Notes on a minibinder for a protein-glutamate methylesterase

The most distinctive residue of the site was an aspartate, the only one there, set among mostly nonpolar side chains. It belonged to the target, a protein-glutamate methylesterase from Acidobacteriota; enzymes of this family remove methyl groups from bacterial chemotaxis receptors. The binder was a minibinder of 67 residues. Structures and outcomes alike were computed, and no experiment has confirmed any of them.

Target sequence: MAVREAQHNDSVEPGVINIAPAGQQMTVSRSTALKTTIRLSNHPPNMLHVPSVDVLMLSVAEAFRSSAMGIILTGMGSDGALGMKAILDAGGITVGQDAASCTVYGMPRTCAERGILQRVVPLERIPEQVLIATCYRRRA
Starting design: RVRILINLESNSSASRATLRRLLRSFRDLPSTEDGEILRRLLNGDDDESSAAAEDYRDLVVVIGIGV

Predicted starting complex, target first:
């Protein structure tokens, strides 16, 4: 498993975790050639957060619909709440960090208060939740 | 297949500590059947049994950290 700072036009692939670079918004774009491409830009303008969790999550909800999983972790404020709602509404899976394991219980608290989290777990249990999400609806 | 994207709103030491803990939890998966399955899904190692791969759906996971 490699961890990389994303570059514009990188493909989103298994085995590589892409981290949004400071100072730019990161979104994903799905091509008809079964390729998912990272886009870096300064849009939308005038955002409080660059990068913004909402901006990335909204693009994932649109590109991947029910195949999206949103995970909201420790953070100040409410960034990510709109993106998590969009993932839930698209049929995706929503998980939040619990208060006890958070440094700042803000972003996950906002989501919990809005009733948009399907699971709330400590940080160290996030990998288990990812595995569970892959097992969901194994049979049609 | 599982693909992971992370949005880290700030470069604070608290943000990096949270990221390090998260990445460690993905790296230090237990030596159980579940741990092995998740490791394969995260690494894209689908060259072995395709029947095992067919039991698990594709996901794109987006993670937001903002401290």
């Amino acid at each position: 498993m490699a961890v990389r700072e994303a570059q514009h036009n990188d493909s989103v692939e298994p085995g590589v975790i892409n981290i949004a670079p400071a100072g730019q918004q990161m979104t994903v774009s799905r091509s008809t050639a079964l390729k998912t491409t990272i886009r870096l830009s300064n849009h939308p303008p005038n955002m409080l957060h660059v990068p913004s969790v909402d901006v990335l999550m909204l693009s994932v909800a649109e590109a991947f619909r029910s195949s999206a999983m949103g995970i909201i972790l420790t953070g100040m404020g409410s960034d990510g709440a709109l993106g998590m709602k969009a993932i839930l509404d698209a049929g995706g899976i929503t998980v939040g960090q619990d208060a006890a394991s958070c440094t700042v219980y803000g972003m996950p608290r906002t989501c919990a208060e809005r009733g948009i989290l399907q699971r709330v777990v400590p940080l160290e249990r996030i990998p288990e939740q990812v595995l569970i999400a892959t097992c969901y609806r194994r049979r049609a | 297949r599982v693909r992971i994207l992370i949005n880290l709103e700030s470069n604070s030491s608290a943000s990096r500590a949270t990221l390090r803990r998260l990445l460690r939890s993905f790296r230090d998966l237990p030596s159980t059947e579940d741990g092995e399955i998740l490791r394969r899904l995260l690494n894209g190692d689908d060259d072995e049994s395709s029947a095992a791969a067919e039991d698990y759906r594709d996901l794109v996971v987006v993670i937001g950290i903002g401290v």

That aspartate was the target's Asp79. In the starting design it sat near the binder's Glu9, so two negative charges faced each other. Around them, the binder's first strand ran beside the target's Ile17 and Asn18, and its second strand paired with the target's Ser67, Met69 and Ile71. Two binder helices covered nonpolar residues such as the target's Leu123, Pro127 and Leu131. The starting design served as the first template, and each variant was compared with the template of the moment.

The first variant carried Ala53Asp and Glu54Leu, neighbors in a binder loop, and was predicted to strengthen binding. Neither original residue had a steady partner on the target. Asp53 formed a backbone-to-backbone hydrogen bond with the target's Arg139, and Leu54 lay against the target's Arg138. Farther off, the binder's Asp34 gained a hydrogen bond to the target's Tyr136. An acidic residue at 53 probably suited this arginine-rich stretch, but the two mutations came together and neither could be credited alone. Both were carried forward in the new template.

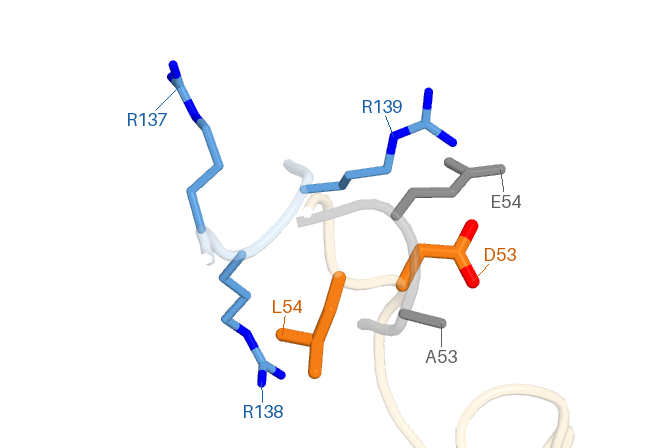
Close-up of Glu54Leu and Ala53Asp, with the old side chains in gray, the new ones in orange and the target's Arg137, Arg138 and Arg139 in blue. Here and below, any dashes link polar atoms that lie close in one sampled model; the discussion ignores those that don't recur across predictions.

The next variant combined Asp34Lys and Ile37Lys on the second helix with Val60Ala on the second strand. Computed binding went down sharply, and the template stayed as it was. Asp34 had touched the target's Leu131 and hydrogen-bonded to its Tyr136; Lys34 kept only the leucine. Ile37 had rested on the same two target residues, and Lys37 held neither. Ala60 kept the strand's backbone hydrogen bonds and the contact with the target's Phe64 but lost the target's Val60. A likely reason was the charge placed at 37, where a nonpolar side chain had met nonpolar and aromatic surface, though the three effects could not be separated.

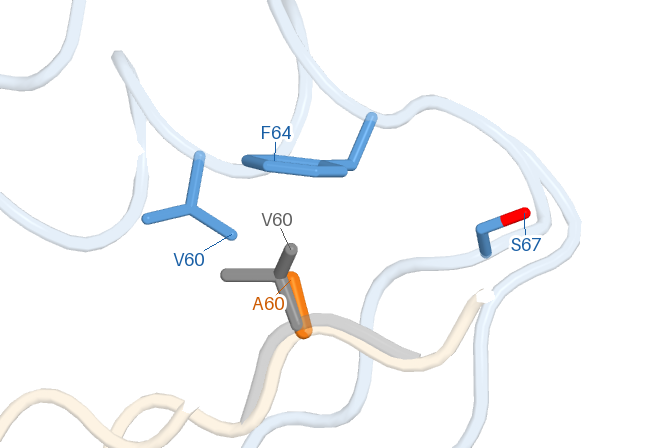
Close-up of Val60Ala, with the target's Val60, Phe64 and Ser67.

Ile6Phe, Asn7Gln and Leu8Ile, all on the first strand, were tested together and were predicted to be harmful. The template was kept. Phe6 still met the target's Ile17 but lost one of two backbone hydrogen bonds, the one with the target's Ala20. Gln7 kept its side-chain hydrogen bond to the backbone of the target's Ser52 and even touched more of the surface nearby. Ile8 moved from a marginal contact with the target's Pro51 to a firmer one with Ile19. The binder's Ile4 also lost its backbone hydrogen bond with the target's Asn18. The bulk of phenylalanine may have disturbed the strand pairing, but the grouping left that unproven.

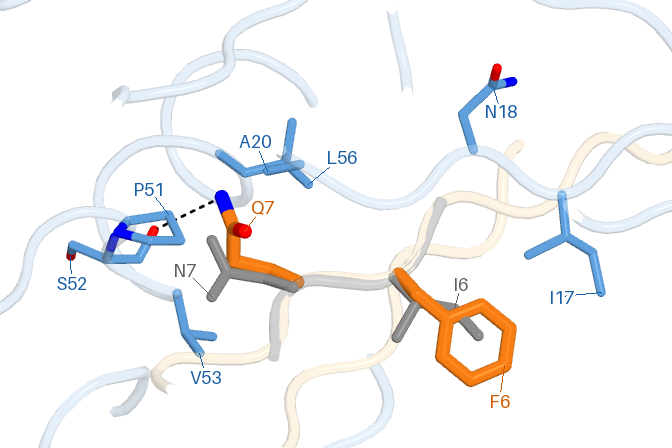
Close-up of Asn7Gln and Ile6Phe, with the target's Ile17, Asn18, Ala20, Pro51, Ser52, Val53 and Leu56.

A variant with Ala14Met on the first helix and Arg57Leu in the loop before the second strand was predicted to be harmless, with no real change, so the template stood. Met14 settled against the target's Thr103, which Ala14 had only grazed. Arg57 had used its side chain to hydrogen-bond to the backbone of the target's Ser66, and Leu57 could not. Leu57 did keep the backbone hydrogen bond with the target's Thr134 and the contacts with Thr134 and Cys135. Since that backbone bond does not depend on the side chain, its survival may explain the tolerance.

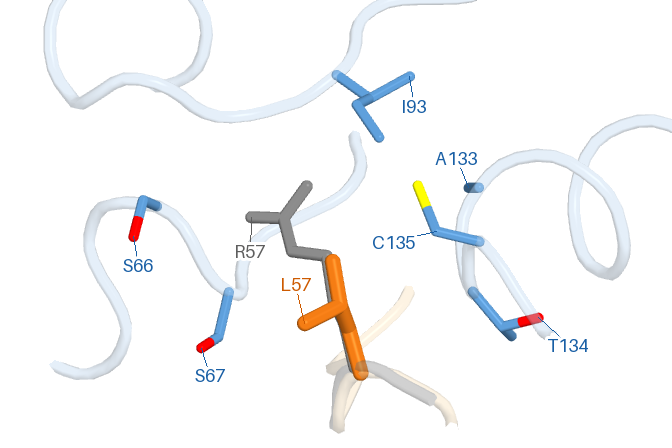
Close-up of Arg57Leu, with the target's Ser66, Ser67, Ile93, Ala133, Thr134 and Cys135.

Ile6Ala, Glu9Asn and Arg57Lys came next, and computed binding was essentially unchanged. None was carried forward. Ala6 gave up the contact with the target's Ile17 but kept both backbone hydrogen bonds, with Asn18 and Ala20. Glu9 had sat against the target's His49 and Val53 with its charge close to that of Asp79; Asn9 kept the first two and hydrogen-bonded to the aspartate. Lys57 still reached the backbone of Ser66, as the arginine had. Removing the like charge at Asp79 may have offset the contact lost at position 6, though the variant could not show this directly.

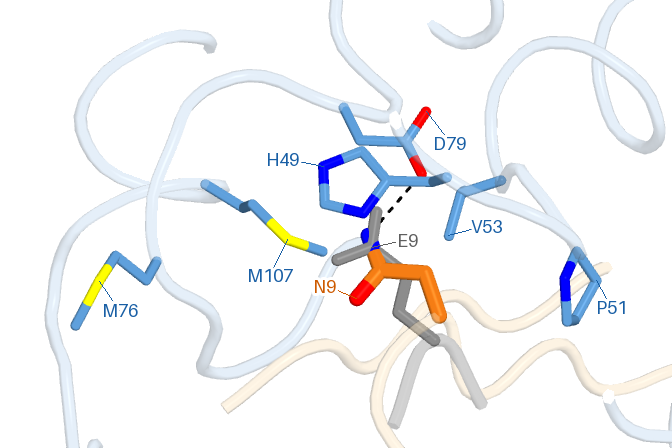
Close-up of Glu9Asn, with the target's His49, Pro51, Val53, Met76, Asp79 and Met107.

The variant with Ile4Tyr on the first strand and Asn43Thr in a loop was predicted to weaken binding by a large margin, and the template remained. Tyr4 kept the contact with the target's Ile17 and the backbone pairing with Asn18, and its backbone made a further hydrogen bond to Asn18. Position 43 only skimmed the target before and after. The losses lay elsewhere: the binder's Leu19, Leu22 and Phe26 let go of the target's Ile19, Leu73 and Ile126 in turn. The larger tyrosine may have shifted the first helix, but the contacts at position 4 itself did not account for the drop.

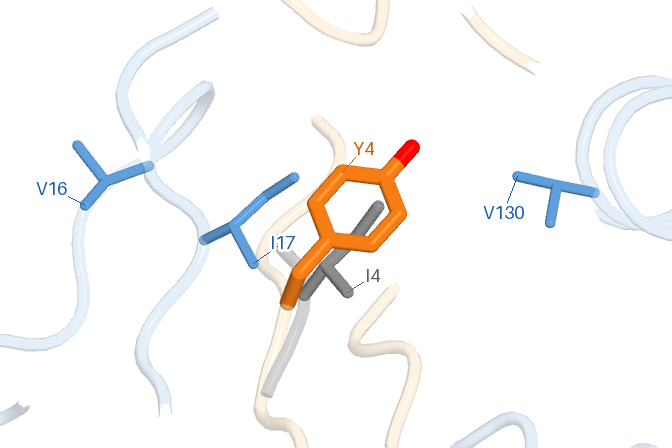
Close-up of Ile4Tyr, with the target's Val16, Ile17 and Val130.

Ile6Met, Leu19Asn and Leu54Glu formed another variant, and the prediction was strongly harmful. The template did not change. Met6 kept everything Ile6 had and added the target's Ile19. Asn19, on the first helix, merely brushed that same Ile19, where Leu19 had rested firmly. Glu54 lost the contact Leu54 had made with the target's Arg138, and the binder's Asp34 and Ile37 both lost Tyr136. Polar asparagine was probably a poor match for the isoleucine, but the harm could not be assigned to one mutation.

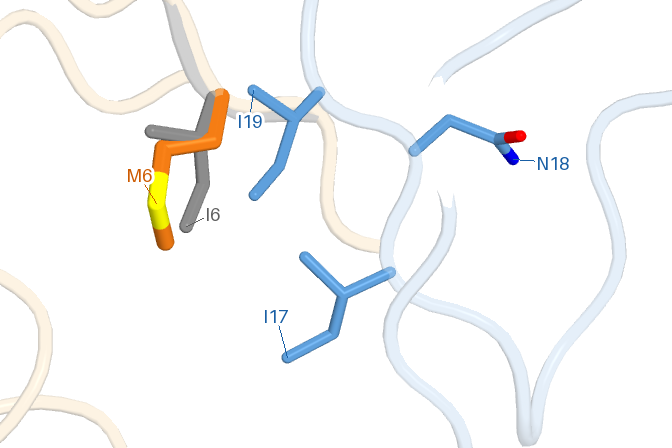
Close-up of Ile6Met, with the target's Ile17, Asn18 and Ile19.

With Ile4Arg and Arg21Glu together, computed binding fell steeply, and neither was kept. Arg4 lost both the contact with the target's Ile17 and the backbone hydrogen bond with Asn18, and it only grazed Val12 and Glu13. On the first helix, Arg21 had formed a salt bridge with the target's Glu124; Glu21 put a negative charge beside that glutamate instead, while still touching Leu123. Repulsion there plausibly contributed, alongside the damage to the first strand.

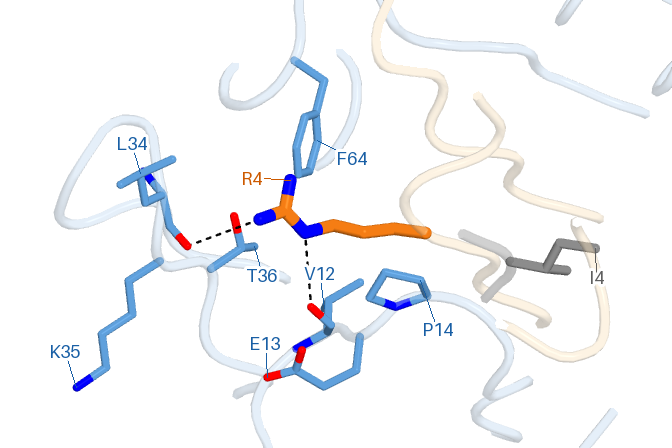
Close-up of Ile4Arg, with the old binder laid onto the new pose and the target's Val12, Glu13, Pro14, Leu34, Lys35, Thr36 and Phe64.

Ile4Trp, Arg57Asp and Val61Leu were then combined, a variant predicted to weaken binding greatly; the template was retained. Trp4 kept the target's Ile17 and the pairing with Asn18, and it added contact with Met1. Asp57 kept only the backbone hydrogen bond with the target's Thr134, losing the side-chain bond to Ser66 and the contacts with Thr134 and Cys135. Leu61, on the second strand, held the target's Met69 and Val130 but lost Ile71. A negative charge seemed less suited to position 57 than the leucine or lysine tried there earlier, yet the large tryptophan was an equally open suspect.

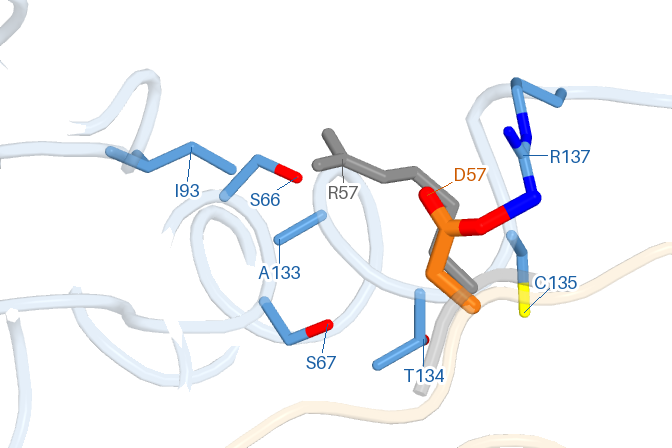
Close-up of Arg57Asp, with the target's Ser66, Ser67, Ile93, Ala133, Thr134, Cys135 and Arg137.

Leu59Thr and Gly66Asn, at either end of the second strand, left computed binding about level, and the template was not replaced. Leu59 had rested on the target's Ala133 and Thr134, whereas Thr59 made only light contact there. Asn66 kept the backbone hydrogen bond with the target's Thr74, gained one with Met76 and touched Met107. The gains around 66 may have balanced the weaker contact at 59.

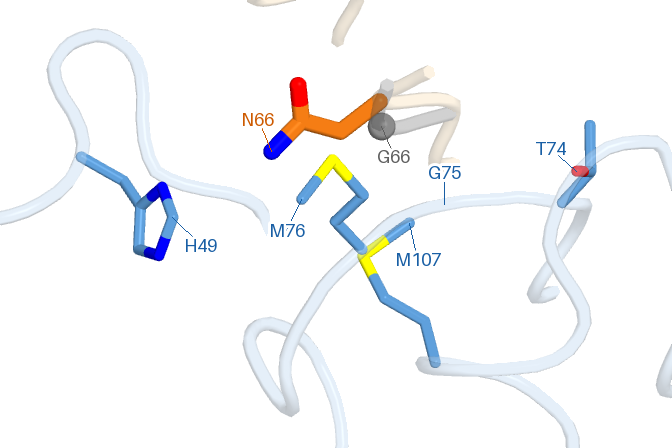
Close-up of Gly66Asn, with the target's His49, Thr74, Gly75, Met76 and Met107.

The variant carrying Glu9Gln, Asn11Pro and Ala51Leu, all in binder loops, was predicted to be helpful. Gln9 kept the contact with the target's His49, gave up Val53, and replaced the like-charge encounter at Asp79 with a hydrogen bond. Positions 11 and 51 had no steady contact with the target before or after, so the interface did not show what, if anything, they contributed. Replacing a negative side chain with a neutral polar one beside Asp79 was the clearest available reason. All three mutations joined Asp53 and Leu54 in the new template, where Asp53 also formed a salt bridge with the target's Arg138.

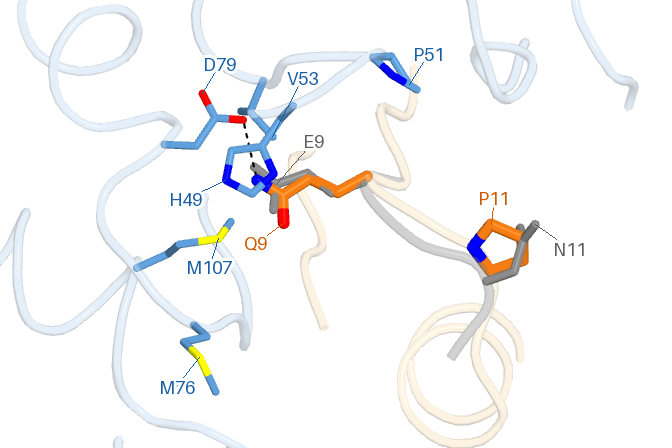
Close-up of Glu9Gln and Asn11Pro, with the target's His49, Pro51, Val53, Met76, Asp79 and Met107.

Against this template, Asp34Asn, Leu41Val and Asp53Asn were predicted to be severely harmful in combination, and all were dropped. Asn34 kept the target's Leu131 but lost the hydrogen bond to Tyr136. Val41 only skimmed the target's Thr134, where Leu41 had rested. Asn53 lost both the salt bridge with Arg138 and the backbone hydrogen bond with Arg139. Loss of negative charge near the target's arginines was a reasonable explanation, shared among mutations that were not tested apart.

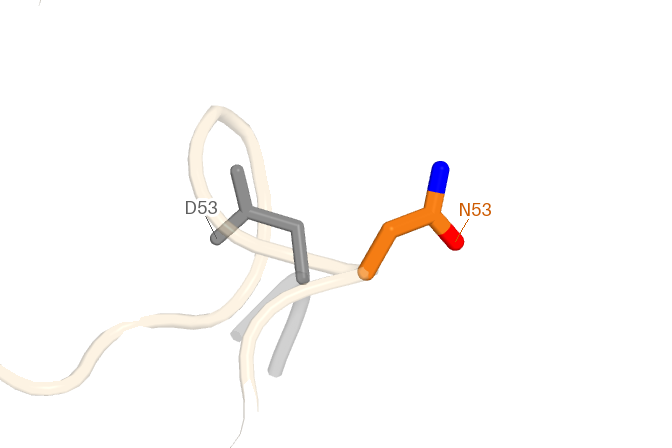
Close-up of Asp53Asn, with the old binder laid onto the new pose and no target residue close enough to be drawn.

Leu5Trp on the first strand and Gly66Tyr after the second brought a large drop in computed binding, so the template held. Trp5 kept the target's Val12, lost Leu56, and reached Asn18, Val28, Thr36 and Phe64. Tyr66 touched His49, Met76 and Met107 and gained backbone hydrogen bonds. Both positions therefore made more contact, and the prediction still worsened. The two bulky aromatics may have forced a shift, since Leu19 and Leu22 on the binder's first helix lost the target's Ile19 and Leu73.

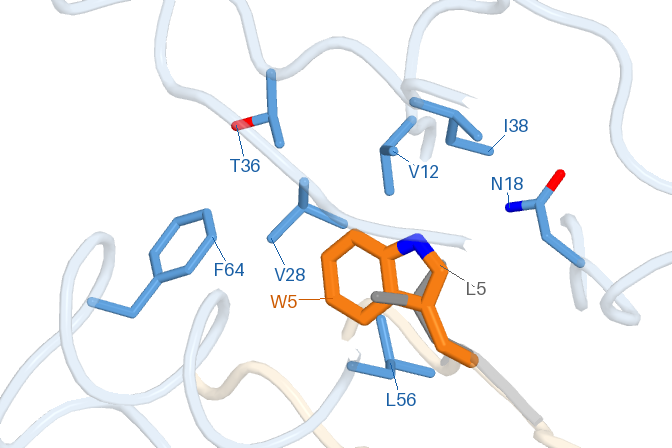
Close-up of Leu5Trp, with the target's Val12, Asn18, Val28, Thr36, Ile38, Leu56 and Phe64.

Leu23Val and Phe26Leu, both on the first helix, were predicted to be harmless together, and the template was left alone. Val23 kept the target's Val3. Phe26 had covered Ile126, Pro127 and Val130, while Leu26 kept only the proline. Both replacements stayed nonpolar, which may be why the change was tolerated.

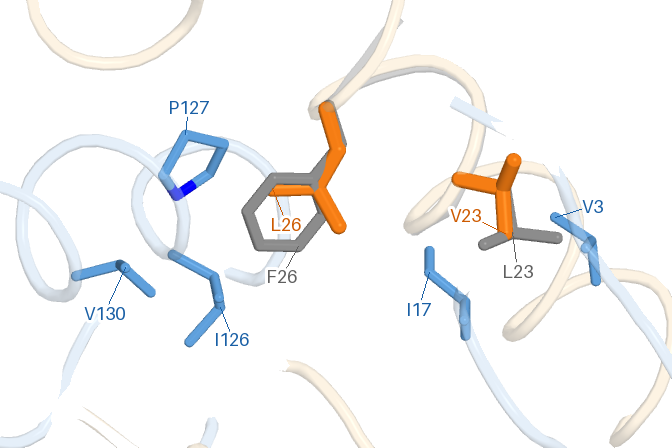
Close-up of Phe26Leu and Leu23Val, with the target's Val3, Ile17, Ile126, Pro127 and Val130.

For Asp53Ala, Leu54Gly and Asp55Ser, three adjacent loop mutations, computed binding went down, and the template stayed. Ala53 kept the backbone hydrogen bond with the target's Arg139 but lost the salt bridge with Arg138. Gly54 only grazed the arginines. Ser55 kept the backbone bond with Arg137 but lost the salt bridge Asp55 had made with Arg139. Removing two negative charges beside these arginines likely hurt, though losing the leucine may have mattered too.

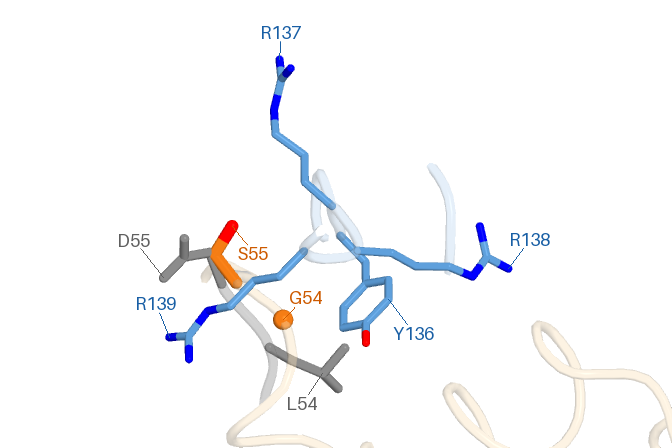
Close-up of Asp55Ser and Leu54Gly, with the target's Tyr136, Arg137, Arg138 and Arg139.

Arg1Asn and Arg57Ala together made no appreciable difference to computed binding, and neither was adopted. Asn1 still lay against the target's Pro14. Ala57 lost the side-chain hydrogen bond to the backbone of Ser66 and the contact with Cys135 but kept the backbone bond with Thr134, which again may have been enough.

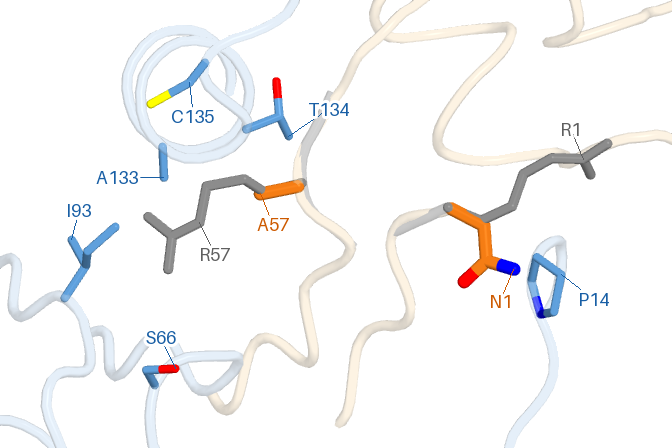
Close-up of Arg57Ala and Arg1Asn, with the target's Pro14, Ser66, Ile93, Ala133, Thr134 and Cys135.

Leu22Tyr, Glu33Thr and Val61Leu were predicted to weaken binding heavily as a set, and the template was unchanged. Tyr22 kept the target's Leu73 and Leu123, lost Ile126, and met the more polar Thr74 and Gln97. Thr33 gave up the salt bridge Glu33 had made with Arg138. Leu61 kept all of its valine's contacts. The binder's Arg21 also lost its salt bridge with Glu124. The larger tyrosine may have pushed the first helix out of place, but the lost charge at 33 was also a candidate.

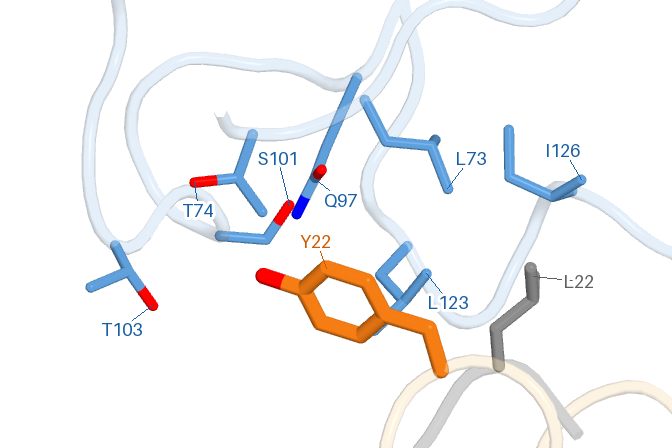
Close-up of Leu22Tyr, with the target's Leu73, Thr74, Gln97, Ser101, Thr103, Leu123 and Ile126.

Ile4Glu and Phe26Ile produced a steep predicted loss, and the template was kept. Glu4 still touched the target's Ile17 and kept the backbone pairing with Asn18. Ile26 retained only Pro127, much as Leu26 had in a variant that was tolerated. That made the charge at position 4, set against an isoleucine, the likelier cause, although Phe26Ile was never tested alone.

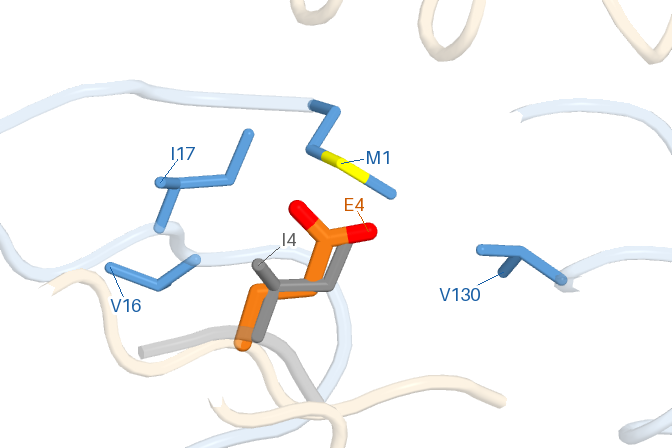
Close-up of Ile4Glu, with the target's Met1, Val16, Ile17 and Val130.

The best design overall was therefore the template with Glu9Gln, Asn11Pro, Ala51Leu, Ala53Asp and Glu54Leu, and its computed binding was far better than that of the starting design.

Final design: RVRILINLQSPSSASRATLRRLLRSFRDLPSTEDGEILRRLLNGDDDESSLADLDYRDLVVVIGIGV

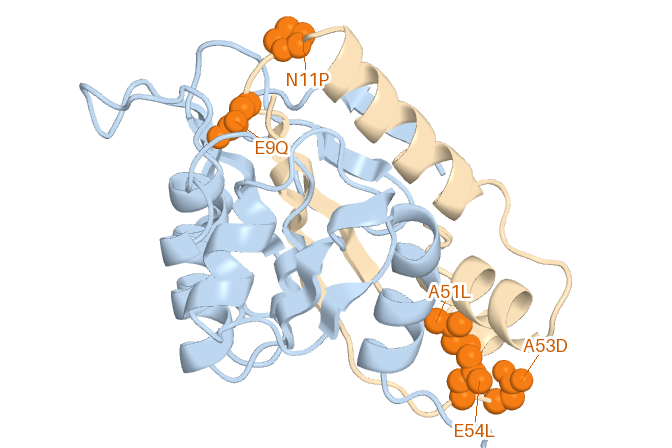
The whole final complex, with the target in pale blue, the binder in pale orange and the side chains that differ from the start shown as orange spheres.

Taken together, the predictions favored a binder that treats this target as three kinds of surface. Beside the target's Ile17, the first strand wanted to keep isoleucine at position 4: tyrosine, tryptophan, arginine and glutamate all appeared in variants with large predicted losses, though always with company. Position 6 was looser, since alanine was tolerated in one mixture while phenylalanine and methionine sat in losing ones.

Along the helices, the predictions favored nonpolar side chains at 19, 22, 26 and 37, with leucine accepted at 26. They advised against a polar residue at 19, a bulky aromatic at 22 or a lysine at 37, each with the doubt that comes from grouped mutations. Arg21 was best left to face the target's Glu124.

Near the target's Asp79, position 9 favored a neutral side chain able to hydrogen-bond, with glutamine in the best design and asparagine at least tolerated. Near the target's Arg137 to Arg139, acidic residues at 53 and 55 and a leucine at 54 were favored, and Asp34 was worth keeping for its bond to Tyr136. Position 57 offered freedom, as leucine, lysine and alanine all passed without real change, but aspartate there came with a large loss. More contact was not a reliable guide: the tryptophan at 5 and tyrosine at 66 touched more of the target, and the variant that held them was still predicted to bind much less well.